The target is an MPN domain-containing protein from bacteria.

Target sequence: MTLTIAIADRDELCRRAAGSRNEVCGLLLGSGLRVERLLACRNVAADPAVRFEIDPAALIGAHRAARNGGPAVIGHYHSHPSGDARPSPRDAADAAPDGSIWIVVAGDTVTAWRAVAAGAWHGRFDPLPITPGPDRL

Starting nanobody (VHH) binder: EVQLVESGGRLVRTGGSLRLSCAASGSTHSISYMGWFRQAPGKEREVVALINLREDYEWHADFVKGRFTISRDNAKNTVYLQMNSLKPEDTAVYYCAALDKKMLNYYWGQGTQVTVSS

Here is the predicted structure of the unmutated complex.
């Protein structure tokens, strides 16, 4: 099982992370294990340099669009300005075991994970290899 | 199961003020946000304001910014919507909502009617 993401989107994740001292975050839109679009979201956490909270209005809107025929919300991404591109213990504590995709970005490193009940990483996350996907039109 | 009970909706004049309240009860451990949605006749239900129950930050839709303020009781499980400078366009049924962190599961109150007359 691999996550498919276009090279341009992977590069965009790195650019967004590099452009901020705060954790950046957003939504992964697509189907199954294929990322079709990134949706940048405001980080509304009280201390955004070390935490993230996705703007709830953006999340509400994305789910409405999916119910109306748009791409599904298959997961989210966030960055770690600290430089560790792996989910933290806090990420694991906050994650539901719902099979959603977590992308973590640090520097030039992009990793992907599935949130599961008995994951190999912090008891919550199984690593999900990334394969380059087709270019967007 | 979460139950939400709204109160405070009534008829007010343009420029008036109104305070809505919502008490939550039941199994609230999965709730991350509470807030208010509204539905005018012939329109889709739309989010008005939300408050995060863990980190105490607030969000307001642009169309109410500066006029409406969401707040909560420090004793928890009760949220308020202070509505100032009311306009006829604010006429709607206002619903209290409780939402999980992913915004996938909603609990709704029964709604309270706000009517703003010219």
């Amino acid at each position: 099982m691999t996550l498919t993401i276009a090279i341009a989107d992977r590069d965009e994740l790195c650019r967004r992370a590099a452009g901020s001292r705060n954790e950046v975050c957003g939504l992964l839109l697509g189907s199954g294990l294929r990322v079709e679009r990134l949706l940048a979201c405001r980080n509304v956490a009280a201390d955004p340099a070390v935490r993230f909270e996705i703007d709830p209005a953006a999340l509400i809107g994305a789910h409405r669009a999916a119910r109306n025929g748009g791409p599904a919300v298959i997961g989210h991404y966030h960055s770690h300005p600290s430089g560790d591109a792996r989910p933290s213990p806090r990420d694991a504590a906050d994650a539901a075991p719902d099979g959603s995709i977590w992308i973590v970005v640090a520097g030039d490193t992009v990793t992907a994970w599935r949130a599961v009940a008995a994951g190999a990483w912090h008891g919550r996350f199984d690593p999900l290899p990334i394969t380059p996907g087709p270019d967007r039109l | 199961e979460v139950q939400l009970v709204e109160s405070g909706g009534r008829l007010v004049r343009t420029g008036g003020s109104l305070r809505l309240s919502c008490a939550a009860s039941g199994s609230t451990h999965s709730i991350s946000y509470m807030g208010w949605f509204r539905q005018a006749p012939g329109k889709e239900r739309e989010v008005v304001a939300l408050i995060n129950l863990r980190e105490d930050y607030e969000w307001h839709a642009d169309f109410v910014k500066g006029r409406f303020t969401i707040s909560r009781d420090n004793a928890k499980n009760t949220v308020y919507l202070q509505m100032n400078s009311l306009k006829p366009e604010d006429t709607a049924v206002y619903y209290c909502a409780a939402l999980d962190k992913k915004m996938l599961n909603y609990y709704w109150g029964q709604g309270t009617q706000v009517t703003v007359s010219s």

Every judgment of binding here is calculated from a predicted structure, so neither the structures nor the outcomes are measured.

## Arginine at 101

What happens when the binder's CDR3 loop changes from lysine 101 to arginine? The calculation strongly disfavors this mutant, and the starting design remains the current lead. Lys101 forms a salt bridge with the target's Glu53, whereas with arginine the binder cannot be placed reliably. Both side chains are positive, which suggests that shape matters here as well as charge.

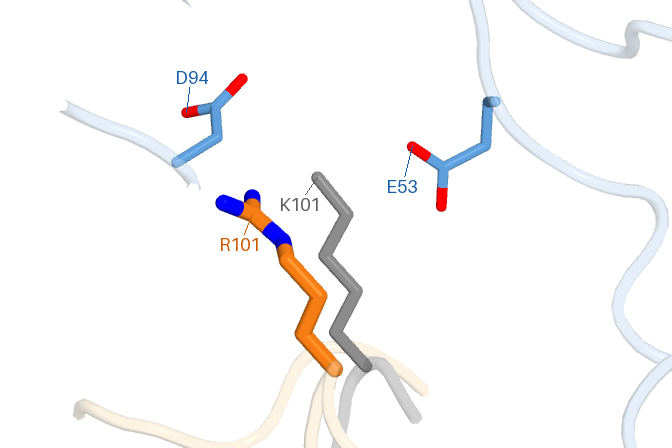
Lysine 101 (gray) to arginine (orange), with the mutant laid onto the earlier pose beside target Glu53 and Asp94 (blue). Each close-up shows one of several predicted models, with close polar atoms joined by dashes; only those that persist from model to model count as bonds in the text.

## Leucine at 101, phenylalanine at 103

How does lysine 101 to leucine fare together with methionine 103 to phenylalanine? The pair is computed to be highly unfavorable and is dropped. Leucine cannot replace the salt bridge to target Glu53, and phenylalanine enlarges a side chain that rests against target Pro56, Leu59 and Ile60. No dependable complex emerges, and the two effects cannot be separated.

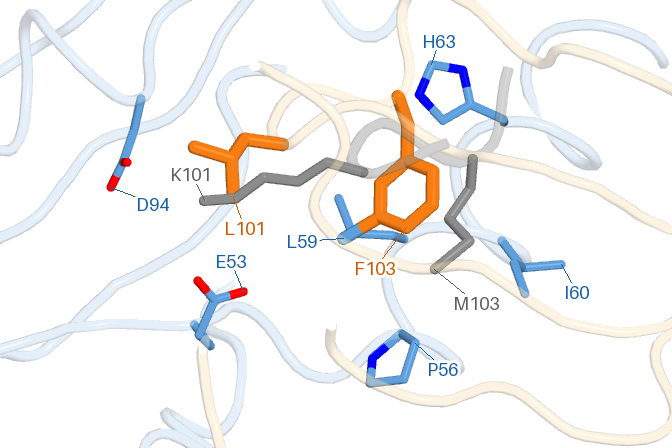
Lysine 101 to leucine and methionine 103 to phenylalanine, with target Glu53, Pro56, Leu59 and Ile60.

## Arginine at 32

What about serine 32 to arginine, in CDR1? This mutant is favored by the calculation and becomes the current lead. Ser32 has no consistent partner, while Arg32 forms salt bridges with the target's Glu53 and Asp94. The gain probably comes from a long, positive side chain reaching acidic groups that serine cannot.

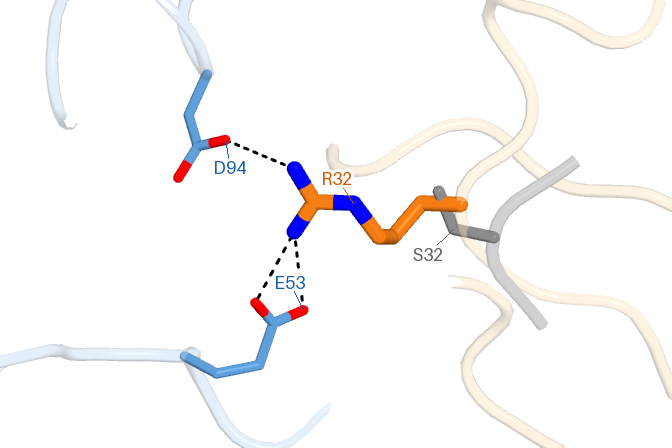
Serine 32 to arginine, with target Glu53 and Asp94.

## Isoleucine at 103

How does the binder respond to methionine 103 to isoleucine? The substitution is computed to be unfavorable, so methionine stays. Both residues lie against the target's Pro56, Leu59 and Ile60, leaving the difference unexplained by contacts. Isoleucine branches close to the backbone and may fit that surface less comfortably.

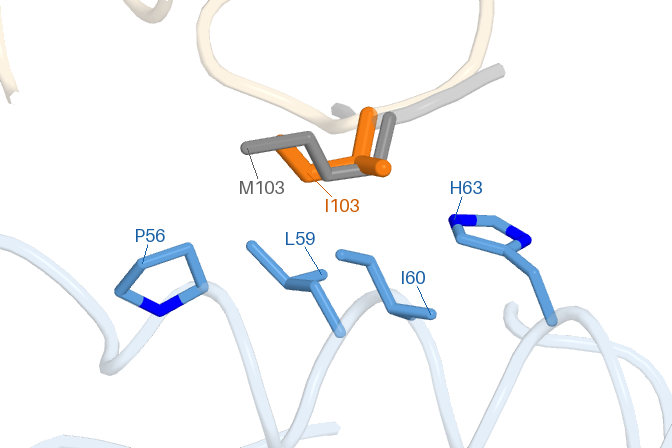
Methionine 103 to isoleucine, with target Pro56, Leu59, Ile60 and His63.

## Tryptophan at 50

What does leucine 50 to tryptophan do in CDR2? It is strongly disfavored by the calculation and is set aside. Leu50 sits against the target's Pro56, but the mutant has no convincing docked arrangement. The large indole ring may need more room than this position offers.

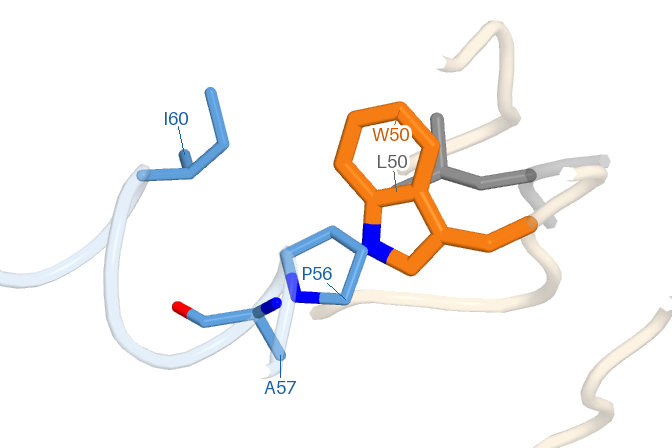
Leucine 50 to tryptophan, with target Pro56, Ala57 and Ile60.

## Glycine at 50

And leucine 50 to glycine? The calculation heavily disfavors this too, so leucine remains. Glycine removes the side chain that meets target Pro56 and makes the backbone more flexible, and the binder's placement is again uncertain. Together, the two mutants suggest that position 50 suits a medium-sized side chain.

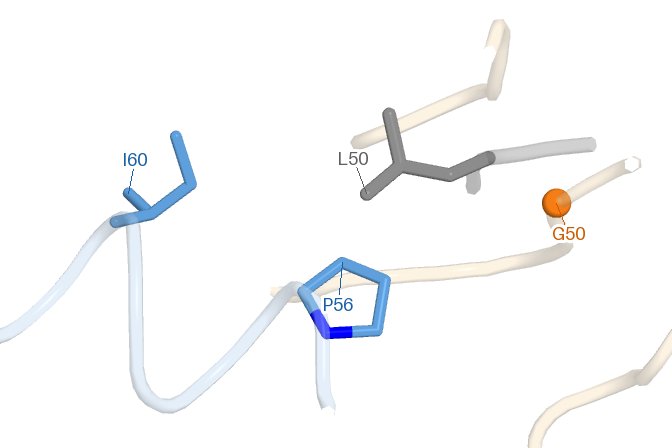
Leucine 50 to glycine, with target Pro56 and Ile60.

## Aspartate at 55

What follows from glutamate 55 to aspartate, also in CDR2? The computed result is very unfavorable, and glutamate is retained. Although close to the target's like-charged Glu53, binder Glu55 touches target Ala45, hydrogen-bonds to the backbone of Ala46 and forms a salt bridge with Arg51. Asp55 keeps no steady contact, probably because it is one carbon shorter. Nearby, binder Trp59 gains a contact with target Pro56 as binder Tyr57 loses its own.

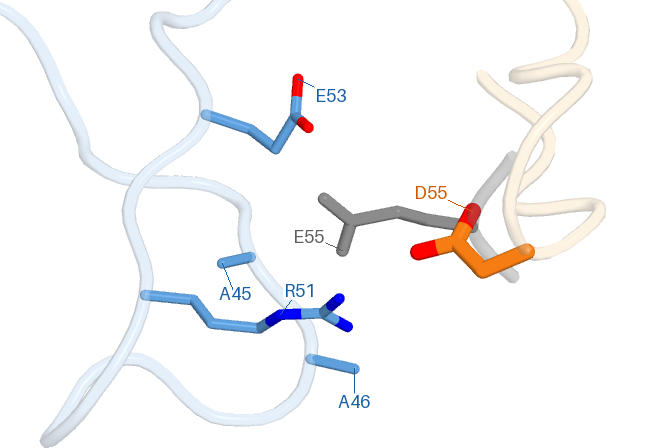
Glutamate 55 to aspartate, with target Ala45, Ala46, Arg51 and Glu53.

## Asparagine at 59

How does tryptophan 59 to asparagine compare with the current lead? The calculation disfavors it by a wide margin, and it is discarded. Trp59, in CDR2, rests on the target's Ala57, which asparagine only grazes. A broad ring seems to cover this nonpolar spot better than a small polar amide.

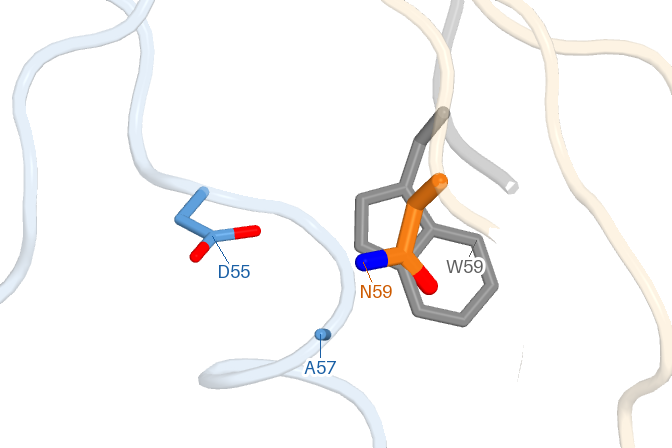
Tryptophan 59 to asparagine, with target Asp55 and Ala57.

## Tyrosine at 32, phenylalanine at 33

What if arginine 32 to tyrosine accompanies tyrosine 33 to phenylalanine? This mutant is computed to be far less favorable, so the current lead stands. Binder Arg32 pairs with target Glu53 and Asp94, while binder Tyr33 hydrogen-bonds to Glu53 and touches target Pro56. The mutant gives no trustworthy complex. Losing the charge, the hydroxyl at 33 or both could be responsible.

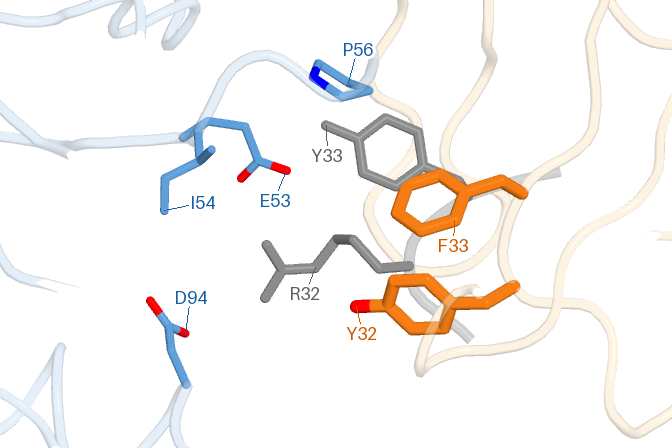
Arginine 32 to tyrosine and tyrosine 33 to phenylalanine, with target Glu53, Ile54, Pro56 and Asp94.

## Tryptophan at 33

What comes of tyrosine 33 to tryptophan? The calculation strongly favors it, making this the current lead. Trp33 keeps the contact with target Pro56 and lies against target Glu53 where tyrosine offers a hydrogen bond. Binder Asn52 and Glu55 also settle against Glu53, so closer packing around that residue may explain the gain.

There are apparent costs. Binder Leu50 loses its packing against target Pro56, binder Lys101 and Lys102 lose salt bridges to target Asp94 and Asp98 respectively, and binder Arg54 approaches the target's like-charged Arg90.

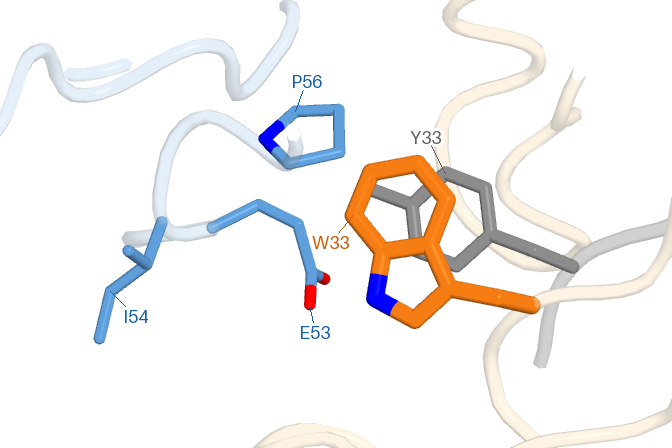
Tyrosine 33 to tryptophan, with target Glu53, Ile54 and Pro56.

## Tyrosine at 102

How does lysine 102 to tyrosine fare in CDR3? It is computed to be about neutral and is not kept. Both residues touch and hydrogen-bond to target His76 and make a backbone hydrogen bond with target His63. Tyrosine gives up a bond to target Ser100 but adds packing against the target's Phe52, Ile54 and Trp102.

Elsewhere, binder Asp100 moves away from the like-charged target Asp98, while binder Trp33 and Trp59 lose packing against target Glu53 and Ile60 respectively. The gains and losses may cancel.

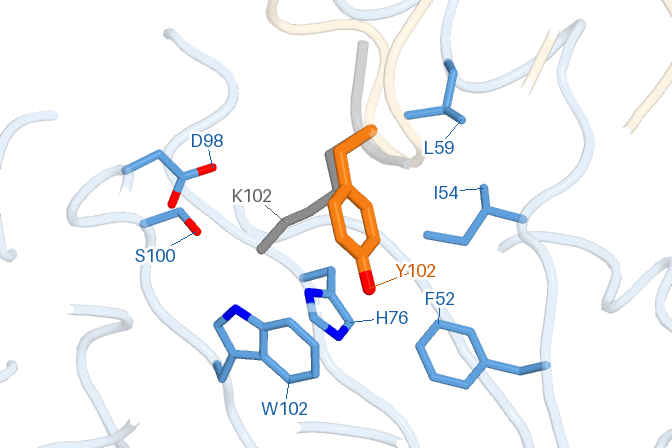
Lysine 102 to tyrosine, with target Phe52, Ile54, His76, Ser100 and Trp102.

## Asparagine at 103

What is the effect of methionine 103 to asparagine? It is sharply disfavored by the calculation, leaving the current lead unchanged. Met103 here contacts target Pro56 and Leu59 and makes a backbone hydrogen bond with target His63. With asparagine, no reliable binding geometry is predicted. A short polar group is probably a poor partner for this hydrophobic patch.

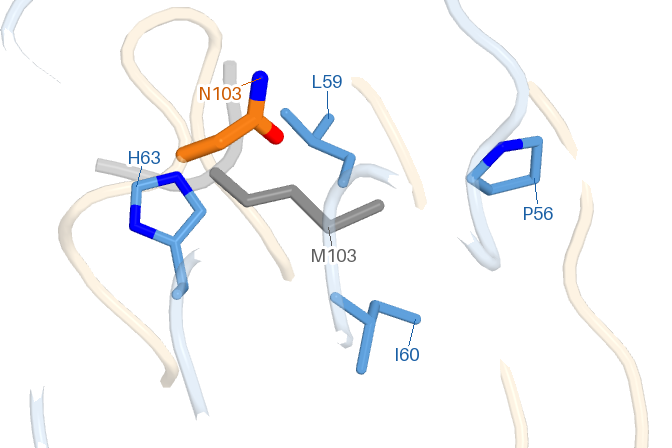
Methionine 103 to asparagine, with target Pro56, Leu59, Ile60 and His63.

## Phenylalanine at 50, tyrosine at 59

How do leucine 50 to phenylalanine and tryptophan 59 to tyrosine work together? They are computed to be very unfavorable, and neither is kept. Phe50 meets target Ile60, which Leu50 now only brushes. Trp59, however, spans target Pro56, Ala57 and Ile60, whereas Tyr59 covers only Ala57.

Binder Phe37 and Leu99 gain contact with target Ile60, and binder Trp33 with target Val44, but the binder's Trp33, Asn52 and Glu55 all lose their packing around target Glu53. That rearrangement may be the cost, though it cannot be assigned to either substitution.

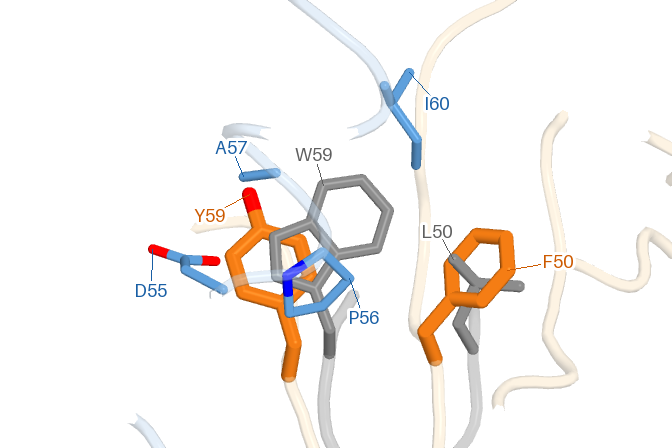
Leucine 50 to phenylalanine and tryptophan 59 to tyrosine, with target Asp55, Pro56, Ala57 and Ile60.

## Phenylalanine at 102 and 103

What about lysine 102 to phenylalanine with methionine 103 to phenylalanine? The pair is computed to be favorable, and this mutant becomes the current lead. Phe102 trades lysine's hydrogen bonds to target His76 and Ser100 for a seat among the target's Phe52, Ile54, His76 and Trp102. Phe103 adds target Ile60 to the contacts with Pro56 and Leu59. Both backbone hydrogen bonds with target His63 persist, although binder Trp59 leaves target Ala57.

Broader hydrophobic contact plausibly helps, but neither substitution can be credited alone. Since Phe103 is accommodated here, Leu101 looks the likelier problem in the earlier pairing, though the surrounding sequence differs.

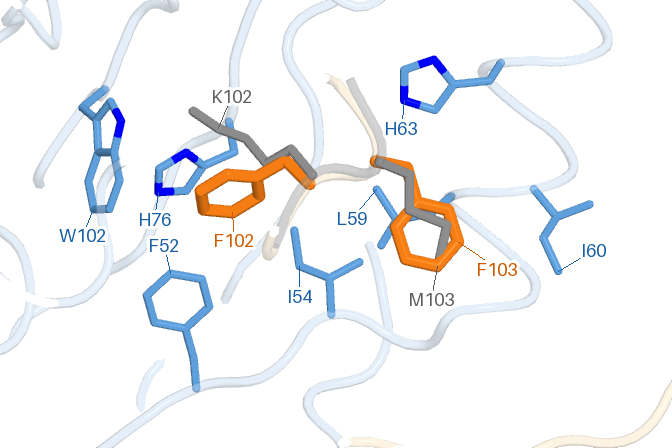
Lysine 102 and methionine 103 to phenylalanine, with target Phe52, Ile54, Leu59, Ile60, His63, His76 and Trp102.

## Glutamine at 102, phenylalanine at 104

What happens with phenylalanine 102 to glutamine plus leucine 104 to phenylalanine? The calculation shows no clear preference, so the current lead stays. Gln102 loses the ring's contacts with target Phe52, Ile54 and Trp102 but hydrogen-bonds to target His76 and Ser100. Phe104 retains leucine's contact with target His63 and extends to the target's Val73, Ile74, Gly75 and Ser100.

Meanwhile, binder Arg32 leaves target Glu53 and bonds to the backbone of target Ala93, binder Glu55 pairs with target Arg90, and binder Trp59 regains target Ala57. These exchanges appear to balance.

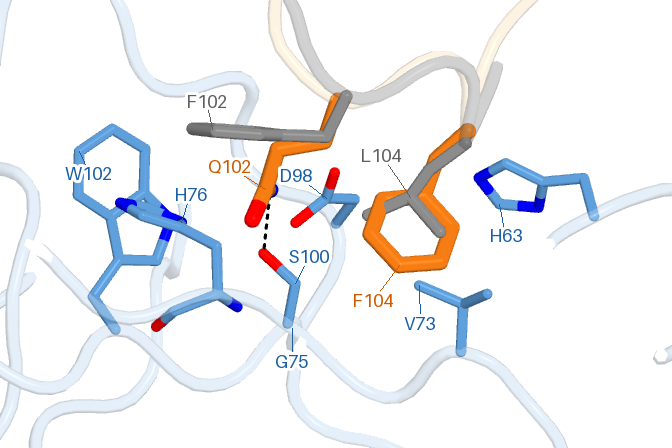
Phenylalanine 102 to glutamine and leucine 104 to phenylalanine, with target His63, Val73, Gly75, His76 and Ser100.

## What the predictions favor

The best design carries serine 32 to arginine, tyrosine 33 to tryptophan, lysine 102 to phenylalanine and methionine 103 to phenylalanine. The calculation strongly favors it over the start and predicts its interface with confidence.

Final sequence: EVQLVESGGRLVRTGGSLRLSCAASGSTHSIRWMGWFRQAPGKEREVVALINLREDYEWHADFVKGRFTISRDNAKNTVYLQMNSLKPEDTAVYYCAALDKFFLNYYWGQGTQVTVSS

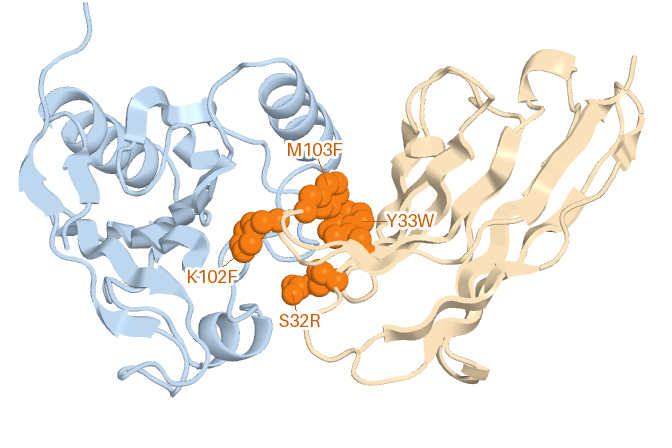
The final complex, with the target in pale blue, the binder in pale orange and the substituted side chains as orange spheres.

The predictions favor surrounding the target's Glu53 with positive charge and close packing. Binder Arg32 and Lys101 supply salt bridges, while binder Trp33 and Asn52 both touch it and hydrogen-bond to it in the final model. Binder Arg32 and Arg54 also pair with target Asp94, and a glutamate at binder position 55 has the reach for target Ala46 and Arg51.

Along the target helix bearing Pro56, Leu59 and Ile60, the favored binder side chains are large and hydrophobic, as in Trp59 and Phe103. Binder position 102 is more permissive: the best design has phenylalanine, but lysine, tyrosine and glutamine are each accommodated in some context, all keeping the backbone hydrogen bond with target His63.

In the binder, the predictions argue against arginine at 101, glycine or tryptophan at 50, aspartate at 55, asparagine at 59 or 103, and isoleucine at 103. They also disfavor the paired substitutions that strip charge or packing from around the target's Glu53.